# Side-chain choices in a minibinder for prefoldin subunit 2

The target is metazoan prefoldin subunit 2, part of a chaperone complex that captures unfolded proteins.

Target sequence: MSTAASGSKKSKEKEQQEIVATFQKLREEQKAIAGKSAELQVEQKSHELVIETLKEVEKERKCFRMIGGVLVERTVGEVLPALEQNRDQITKLVENLQSQIIAKGKEINDFREKHNIRFQGETEGEQKSSNGAESSNKSKSSGVLVEKSA

Its site runs along a helix bearing Val42, Ser46, Leu49, Val50, Thr53, Leu54 and Glu56, through a loop with Val57, Glu58 and Arg61, and onto a strand with Lys62, Cys63, Phe64 and Met66. The 63-residue binder faces it with two helices.

Starting binder: QSYAERYPNPKYMSKSDAEKFAKFLLRMIKQIEREGDDEESKRKVEELYFLLLITLYYVLNKQ

The predicted pose of the binder on its target:
Amino acid sequence: MSTAASGSKKSKEKEQQEIVATFQKLREEQKAIAGKSAELQVEQKSHELVIETLKEVEKERKCFRMIGGVLVERTVGEVLPALEQNRDQITKLVENLQSQIIAKGKEINDFREKHNIRFQGETEGEQKSSNGAESSNKSKSSGVLVEKSA
Amino acid sequence: QSYAERYPNPKYMSKSDAEKFAKFLLRMIKQIEREGDDEESKRKVEELYFLLLITLYYVLNKQ
Repeated sequence: MSTAASGSKKSKEKEQQEIVATFQKLREEQKAIAGKSAELQVEQKSHELVIETLKEVEKERKCFRMIGGVLVERTVGEVLPALEQNRDQITKLVENLQSQIIAKGKEINDFREKHNIRFQGETEGEQKSSNGAESSNKSKSSGVLVEKSA
Repeated sequence: QSYAERYPNPKYMSKSDAEKFAKFLLRMIKQIEREGDDEESKRKVEELYFLLLITLYYVLNKQ
């Protein structure tokens, strides 16, 4: 029927919208993983500062540790090994999240290549050599956003 | 009134401000120790160590 040809065009536009939405979801997921990694890196640096500072303090001096929401008095000598252990655990978590960021980046790149998605900022630099399907959306974002035809 | 009370309460500092404050306190303690060994200097150092260790606690337990 003639609606088959017309339905094919509308179906292709909806398919393109779903592809763009999926691409944006993947980038948001990577951004979330990167945000968690950044939070843990802040915690990692804070532990390093506290550890290095406590190494300058006599081991017998009293200090404080939170255990189950309760402030507990300890000595520096008791706290230091526990803090170093925590720092090492945080380091392992950061390394794992950084690996997840890389894996997600590959997933995003594979999806982009599968569907011929081009970054808006990417084509800006390469546009002197070609007229890729590009729209400078609102900024020089690296995201590829295809304007909706609706 | 103790010597440490002249300084801000680290409980109400941001994590970043508490980190900077801890570095400042350690430097001040070391300077006082180098410049004097009288009873007033010893008392200041003890009060500042106490404040330093509380500050380090808040560095680890703040967002």

All structures and binding effects here are predicted by computation, not measured. Each round makes substitutions in the parent, the best binder so far, and compares the result with it.

## Round 1: p.Phe50Trp/p.Leu52Gln

What follows from a larger ring and a polar amide in helix 2?

Prediction: Computed binding goes down sharply, and no reliable pose emerges. In the parent, Phe50 rests on target Phe64 and Leu52 on target Thr53. Tryptophan may be too bulky, or glutamine too polar; the pair cannot separate these possibilities.

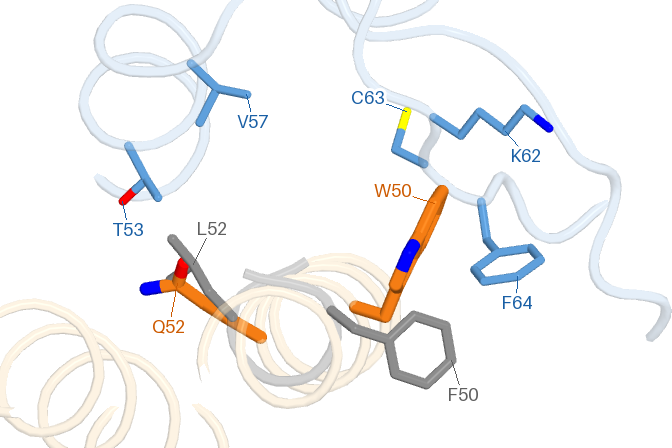
Substitutions p.Phe50Trp/p.Leu52Gln near target Thr53 and Phe64, with old side chains gray, new ones orange and target residues blue. Here and below, any dashes link polar atoms that lie close in one sampled model; only those that persist from model to model count as bonds in the text.

## Round 2: p.Leu26Phe/p.Leu53Phe

How does the binder fare when a leucine in each helix becomes aromatic?

Prediction: It is expected to be a stronger binder and becomes the parent. Phe26 keeps leucine's contact with target Glu56 and adds Thr53. Phe53 extends from target Cys63 to Leu54, Arg61, Phe64 and Val76. Broader packing plausibly outweighs a new like-charge approach between binder Glu33 and target Glu58, though neither ring earns the credit alone.

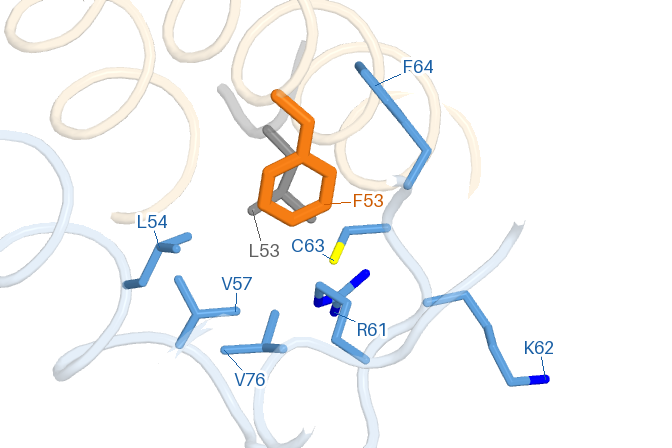
Substitution p.Leu53Phe among target Leu54, Arg61, Cys63, Phe64 and Val76.

## Round 3: p.Tyr49Glu/p.Val59Ser

What do an acid and a small hydroxyl side chain do in helix 2?

Prediction: They are predicted to be severely damaging, leaving the binder's placement uncertain. The parent's Tyr49 lies against target Val57 and Arg61, and its Val59 against target Ser46 and Val50. Glutamate could in principle pair with arginine, but both substitutions remove nonpolar surface, which probably matters more.

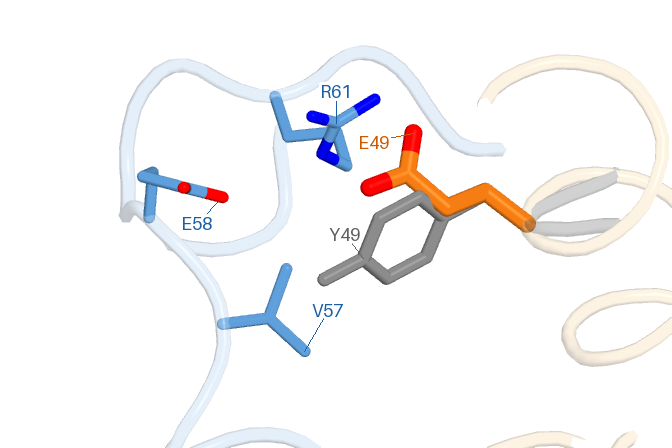
Substitution p.Tyr49Glu, overlaid on the parent's pose, near target Val57, Glu58 and Arg61.

## Round 4: p.Phe26Met/p.Tyr57Gly

What happens when a helix 1 ring becomes methionine and a helix 2 ring is removed?

Prediction: The pair is predicted to be tolerated, without displacing the parent. Flexible Met26 still covers target Thr53 and Glu56 and reaches Val57. Gly57 gives up target Phe64 and Met66, and binder Phe53 and Ile54 also leave Phe64. Binder Leu52 settles onto target Thr53, so gains along the target helix may offset losses on the strand.

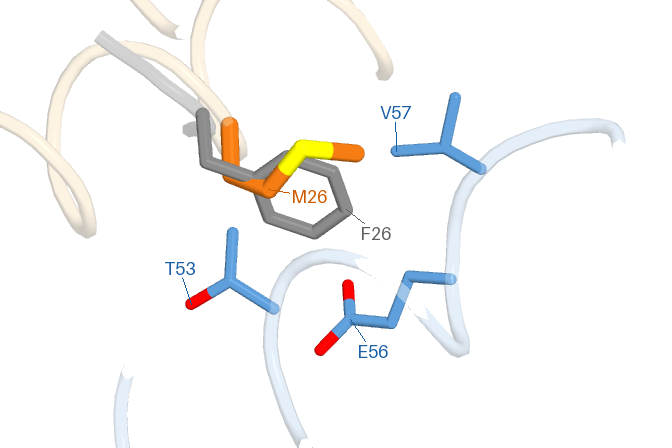
Substitution p.Phe26Met beside target Thr53, Glu56 and Val57.

## Round 5: p.Lys15Thr/p.Phe53Tyr

What comes of shortening a helix 1 lysine and adding a hydroxyl to a helix 2 ring?

Prediction: A much weaker binder is expected. Thr15 only grazes target Ser46, losing lysine's hydrogen bond there and its contact with Val42. Tyr53 hydrogen-bonds to the backbone of target Lys62 but loses Arg61 and Val76, while binder Tyr57 leaves target Phe64. The hydroxyl may seat the ring less favorably, though threonine could also contribute.

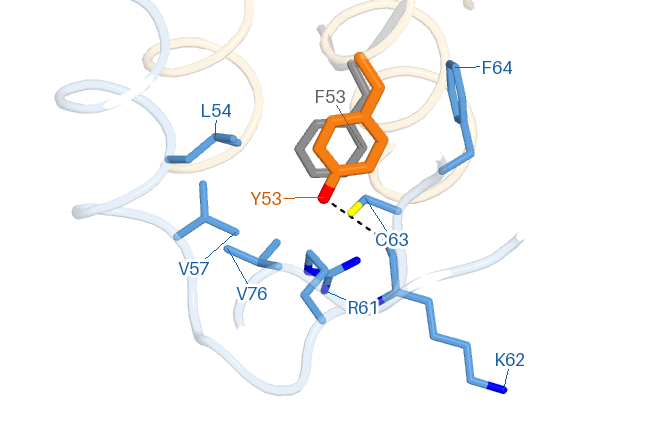
Substitution p.Phe53Tyr among target Leu54, Lys62, Cys63 and Phe64.

## Round 6: p.Phe26Arg/p.Ile54Leu

How do a positive charge in helix 1 and an isomer swap in helix 2 play out?

Prediction: Computed binding holds about level, and the parent stays. Arg26 trades the ring's contact with target Thr53 for a salt bridge and backbone hydrogen bond with Glu56, which also pairs with binder Lys30. Binder positions 54 and 57 lose target Phe64. Charge pairing may make up for the lost packing.

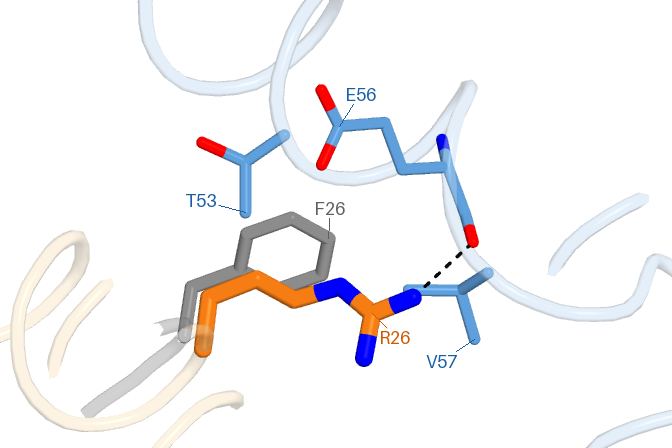
Substitution p.Phe26Arg near target Thr53, Glu56 and Val57.

## Round 7: p.Lys23Met/p.Tyr57Lys

What if helix 1 loses a lysine and helix 2 gains one?

Prediction: This is expected to hurt badly. Lys23 packs against target Leu49, whereas Met23 only brushes Leu49 and Thr53. Lys57 abandons target Phe64 and Met66, the binder shifts, and its Phe53, Ile54 and Leu56 each lose packing. Since Gly57 is tolerated in round 4, the missing tyrosine alone is an unlikely explanation.

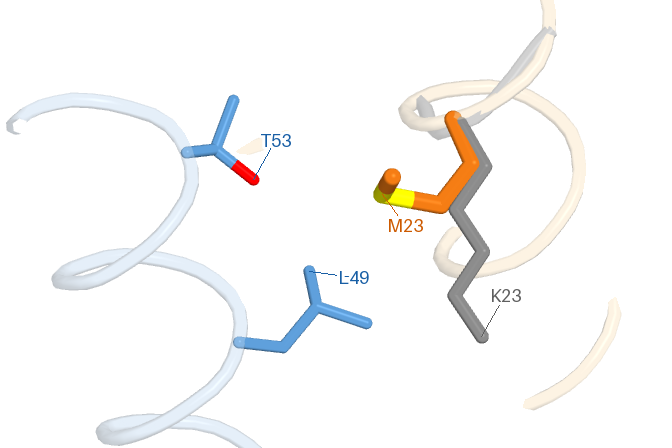
Substitution p.Lys23Met near target Leu49 and Thr53.

## Round 8: p.Glu19Arg/p.Tyr49Asn

What is the effect of a charge reversal in helix 1 with a small amide in helix 2?

Prediction: Computed binding falls steeply, with no dependable pose. The parent's Glu19 lies against target Leu49, while its Tyr49 covers target Val57 and Arg61. As in round 3, a short polar residue probably cannot replace that ring, but Arg19 may share responsibility.

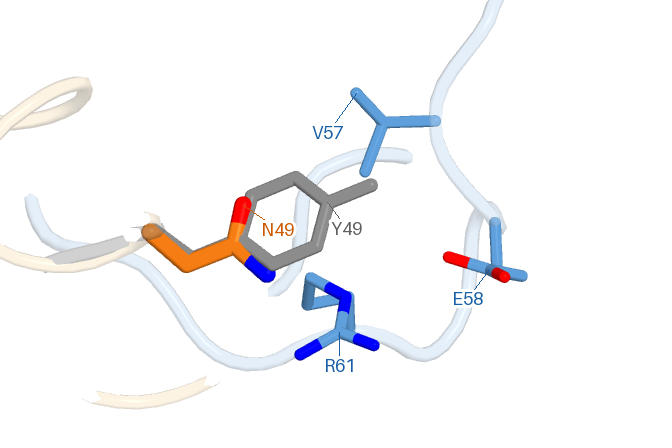
Substitution p.Tyr49Asn, overlaid on the parent's pose, near target Val57, Glu58 and Arg61.

## Round 9: p.Glu19Trp/p.Leu56Phe

How does the binder respond to an extra aromatic side chain on each helix?

Prediction: The combination is predicted to be damaging. Both rings keep their predecessors' partners: target Leu49 for Trp19, and target Val50, Thr53 and Leu54 for Phe56. However, the binder shifts, drawing its Phe53 off target Val76 and its Tyr57 off target Phe64. Added bulk at either position could be responsible.

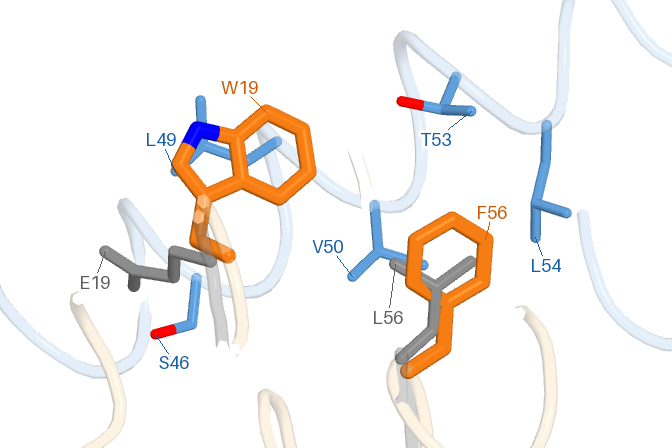
Substitutions p.Glu19Trp/p.Leu56Phe along target Leu49, Val50, Thr53 and Leu54.

## Round 10: p.Phe53Asp/p.Ile54Lys

What happens when neighboring hydrophobic residues in helix 2 take opposite charges?

Prediction: The pair is predicted to be tolerated, and the parent is retained. Asp53 loses most of the ring's packing but keeps target Cys63, hydrogen-bonds to the Phe64 backbone and forms a salt bridge with Arg65. Binder Lys54 and Tyr57 no longer rest on target Phe64. Well-placed polar bonds apparently can stand in for packing here.

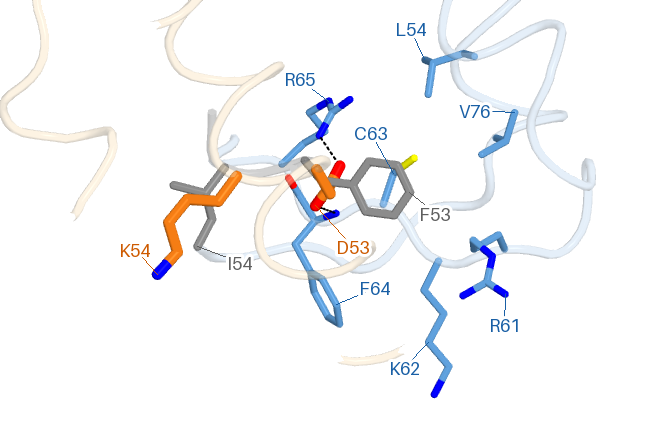
Substitutions p.Phe53Asp/p.Ile54Lys near target Cys63, Phe64 and Arg65.

## Round 11: p.Glu33Asp/p.Leu52Arg

What results from a shorter acid in helix 1 and an arginine in helix 2?

Prediction: The variant is expected to be a far weaker binder, and its pose is unresolved. The parent's Glu33 sits near like-charged target Glu58, and its Leu52 only skims target Thr53, so contacts explain little. Together with round 1, this suggests that nonpolar Leu52 may support the binder's own fold.

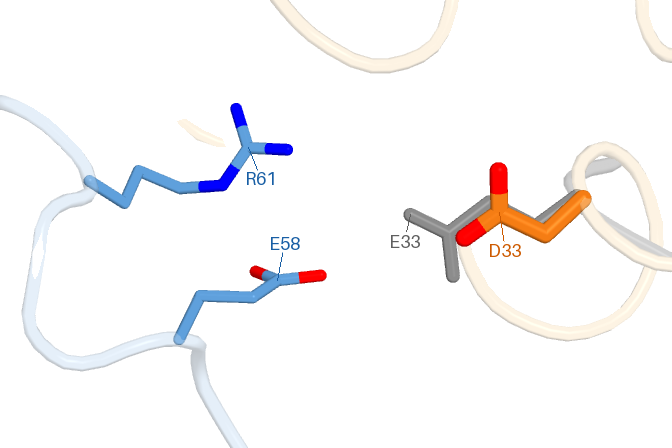
Substitution p.Glu33Asp, overlaid on the parent's pose, near target Glu58 and Arg61.

## Round 12: p.Lys15Ile/p.Phe50Met

How do isoleucine in helix 1 and methionine in helix 2 compare with the parent's residues?

Prediction: Computed binding is essentially unchanged, so neither is kept. Ile15 loses target Val42 and the hydrogen bond to Ser46. Met50 packs against target Phe64, which the parent's ring only grazes, and binder Leu52 gains target Thr53. Lysine's contacts seem expendable, at least with this compensation.

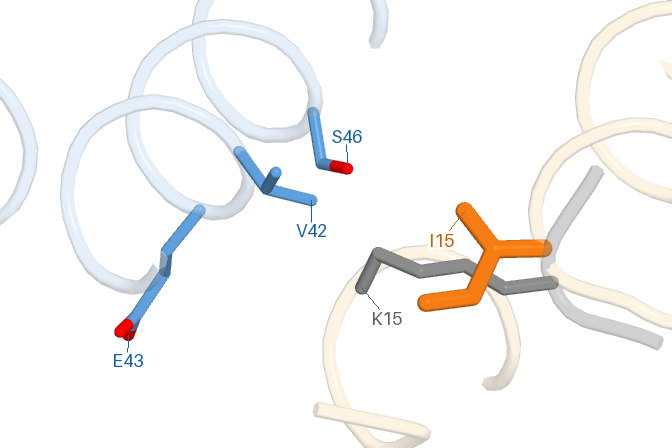
Substitution p.Lys15Ile near target Val42, Glu43 and Ser46.

## Round 13: p.Lys30Arg/p.Phe53Lys

What do arginine in helix 1 and lysine in helix 2 bring?

Prediction: They are expected to hurt greatly. Arg30 turns a marginal contact with target Glu56 into a salt bridge, but Lys53 exchanges all the ring's packing for a hydrogen bond to the target Lys62 backbone. Binder Ile54 also leaves target Phe64. Unlike aspartate, lysine may be ill suited to a neighborhood containing target Arg61 and Arg65.

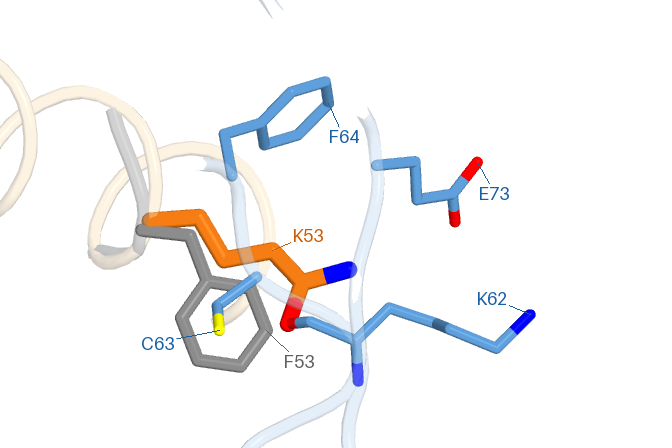
Substitution p.Phe53Lys, with the parent overlaid on the new pose, near target Lys62, Cys63 and Phe64.

## Round 14: p.Lys15Tyr/p.Lys30Arg

What if these helix 1 lysines become tyrosine and arginine?

Prediction: Computed binding goes down. Tyr15 leaves target Val42 and Ser46 to pack on Lys45 and Leu49, hydrogen-bonding to the Lys45 backbone. Arg30, like lysine, scarcely reaches target Glu56. Binder Leu60 loses target Ser46, suggesting that the new contacts come at the expense of helix 2's fit.

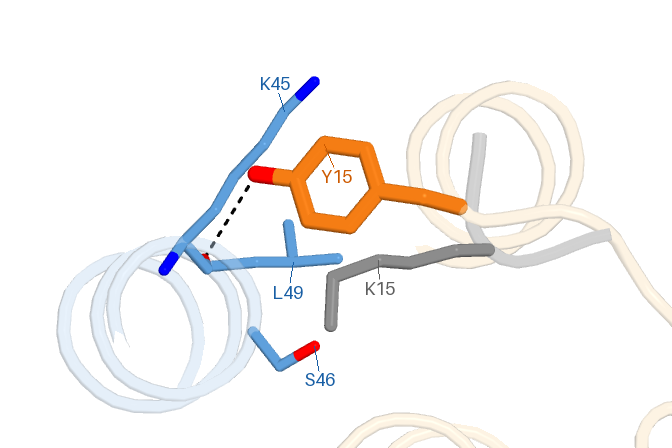
Substitution p.Lys15Tyr, with the parent overlaid on the new pose, near target Lys45, Ser46 and Leu49.

## Round 15: p.Leu56Lys/p.Gln63Glu

How does the binder fare with a positive charge in helix 2 and a negative one at its tail?

Prediction: The pair is predicted to be highly damaging, and no trustworthy pose remains. The parent's Leu56 nestles among target Val50, Thr53 and Leu54, while its Gln63 has no lasting partner. Burying a charge on that largely nonpolar patch is the likelier cause.

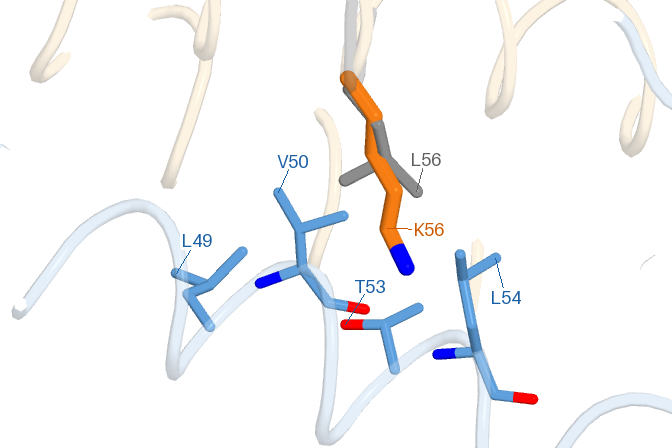
Substitution p.Leu56Lys, overlaid on the parent's pose, near target Val50, Thr53 and Leu54.

## Round 16: p.Phe50Leu/p.Val59Gln

What follows when helix 2 takes a leucine and a glutamine?

Prediction: A weaker binder is expected, in a different pose. Leu50 meets target Gln30, far from the ring's light contact with Phe64. Gln59 holds no stable contact, whereas valine packs on target Ser46 and Val50. As in round 3, polarity at binder position 59 may undermine the original arrangement.

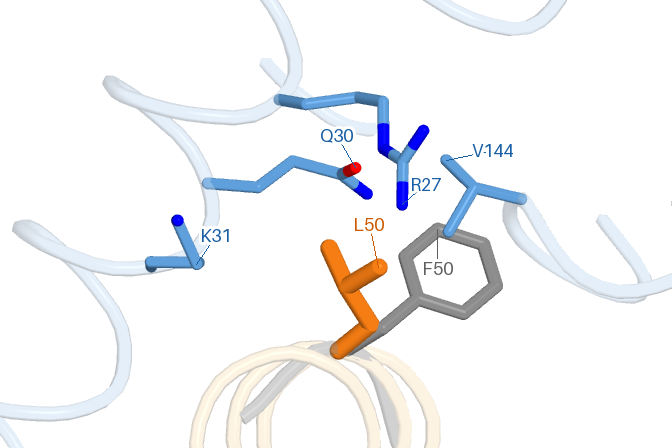
Substitution p.Phe50Leu, with the parent overlaid on the new pose, near target Arg27, Gln30 and Lys31.

## Round 17: p.Ile54Val/p.Gln63Tyr

What is the effect of trimming a helix 2 isoleucine and making the tail aromatic?

Prediction: Both together are predicted to be tolerated, leaving the parent in place. Val54 preserves isoleucine's contact with target Phe64, and Tyr63, like glutamine, finds no consistent partner. The interface appears largely undisturbed.

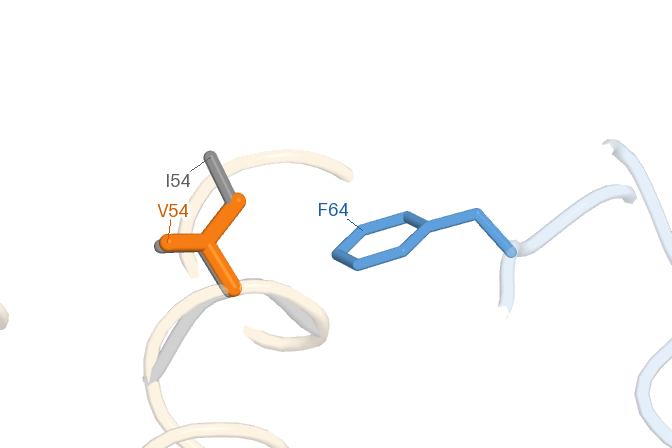
Substitution p.Ile54Val beside target Phe64.

## Round 18: p.Leu56Phe/p.Val59Ile

What comes of enlarging two hydrophobic side chains in helix 2?

Prediction: The pair is predicted to be advantageous and is carried forward. Phe56 keeps target Val50, Thr53 and Leu54, perhaps covering them more fully. Ile59 merely brushes target Ser46, where valine packs on Ser46 and Val50, and binder Tyr57 leaves target Phe64, so contacts do not explain the gain. Phe56 also appears in round 9, so its partner substitution evidently matters.

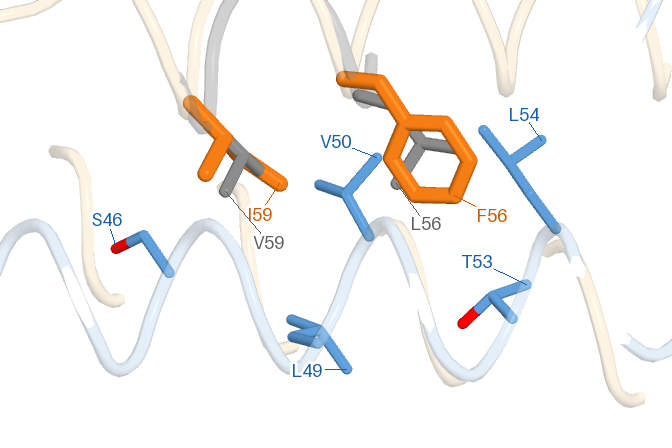
Substitutions p.Leu56Phe/p.Val59Ile along target Ser46, Val50, Thr53 and Leu54.

## The overall best design

The best design carries p.Leu26Phe/p.Leu53Phe/p.Leu56Phe/p.Val59Ile. It is expected to be a much stronger binder than the starting design, and its interface is modelled with confidence.

Final binder: QSYAERYPNPKYMSKSDAEKFAKFLFRMIKQIEREGDDEESKRKVEELYFLLFITFYYILNKQ

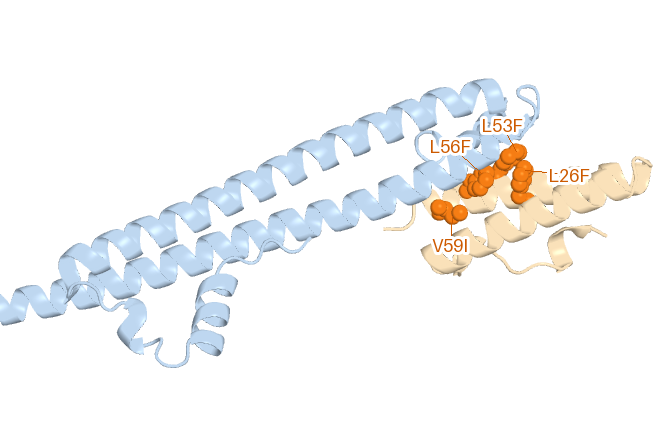
The final complex, with the target pale blue, the binder pale orange and side chains that differ from the start as orange spheres.

## What this target wants from a binder

The predictions favor a largely nonpolar face on helix 2: Tyr49 against target Val57 and Arg61, Phe53 against target Leu54, Arg61, Cys63 and Phe64, and Phe56 against target Val50, Thr53 and Leu54. Binder Leu60 on target Ser46, His47 and Val50, and the salt bridge from binder Glu46 to target Arg61, complete that face but are never varied. Leu52 and a branched hydrophobic residue at binder position 59 are favored despite little direct contact.

On helix 1, the models favor Phe26 near target Thr53 and Glu56, with methionine or arginine tolerated, and retain Glu19 and Lys23 beside target Leu49. Binder positions 54 and 63 appear more forgiving, and position 53 can accept an aspartate that pairs with target Arg65.

The predictions disfavor polar replacements at binder positions 49, 52 and 59, lysine at 53, 56 or 57, tyrosine at 15 or 53, and tryptophan at 19 or 50. Because every substitution is tested with a partner, these preferences remain inferences from pairs.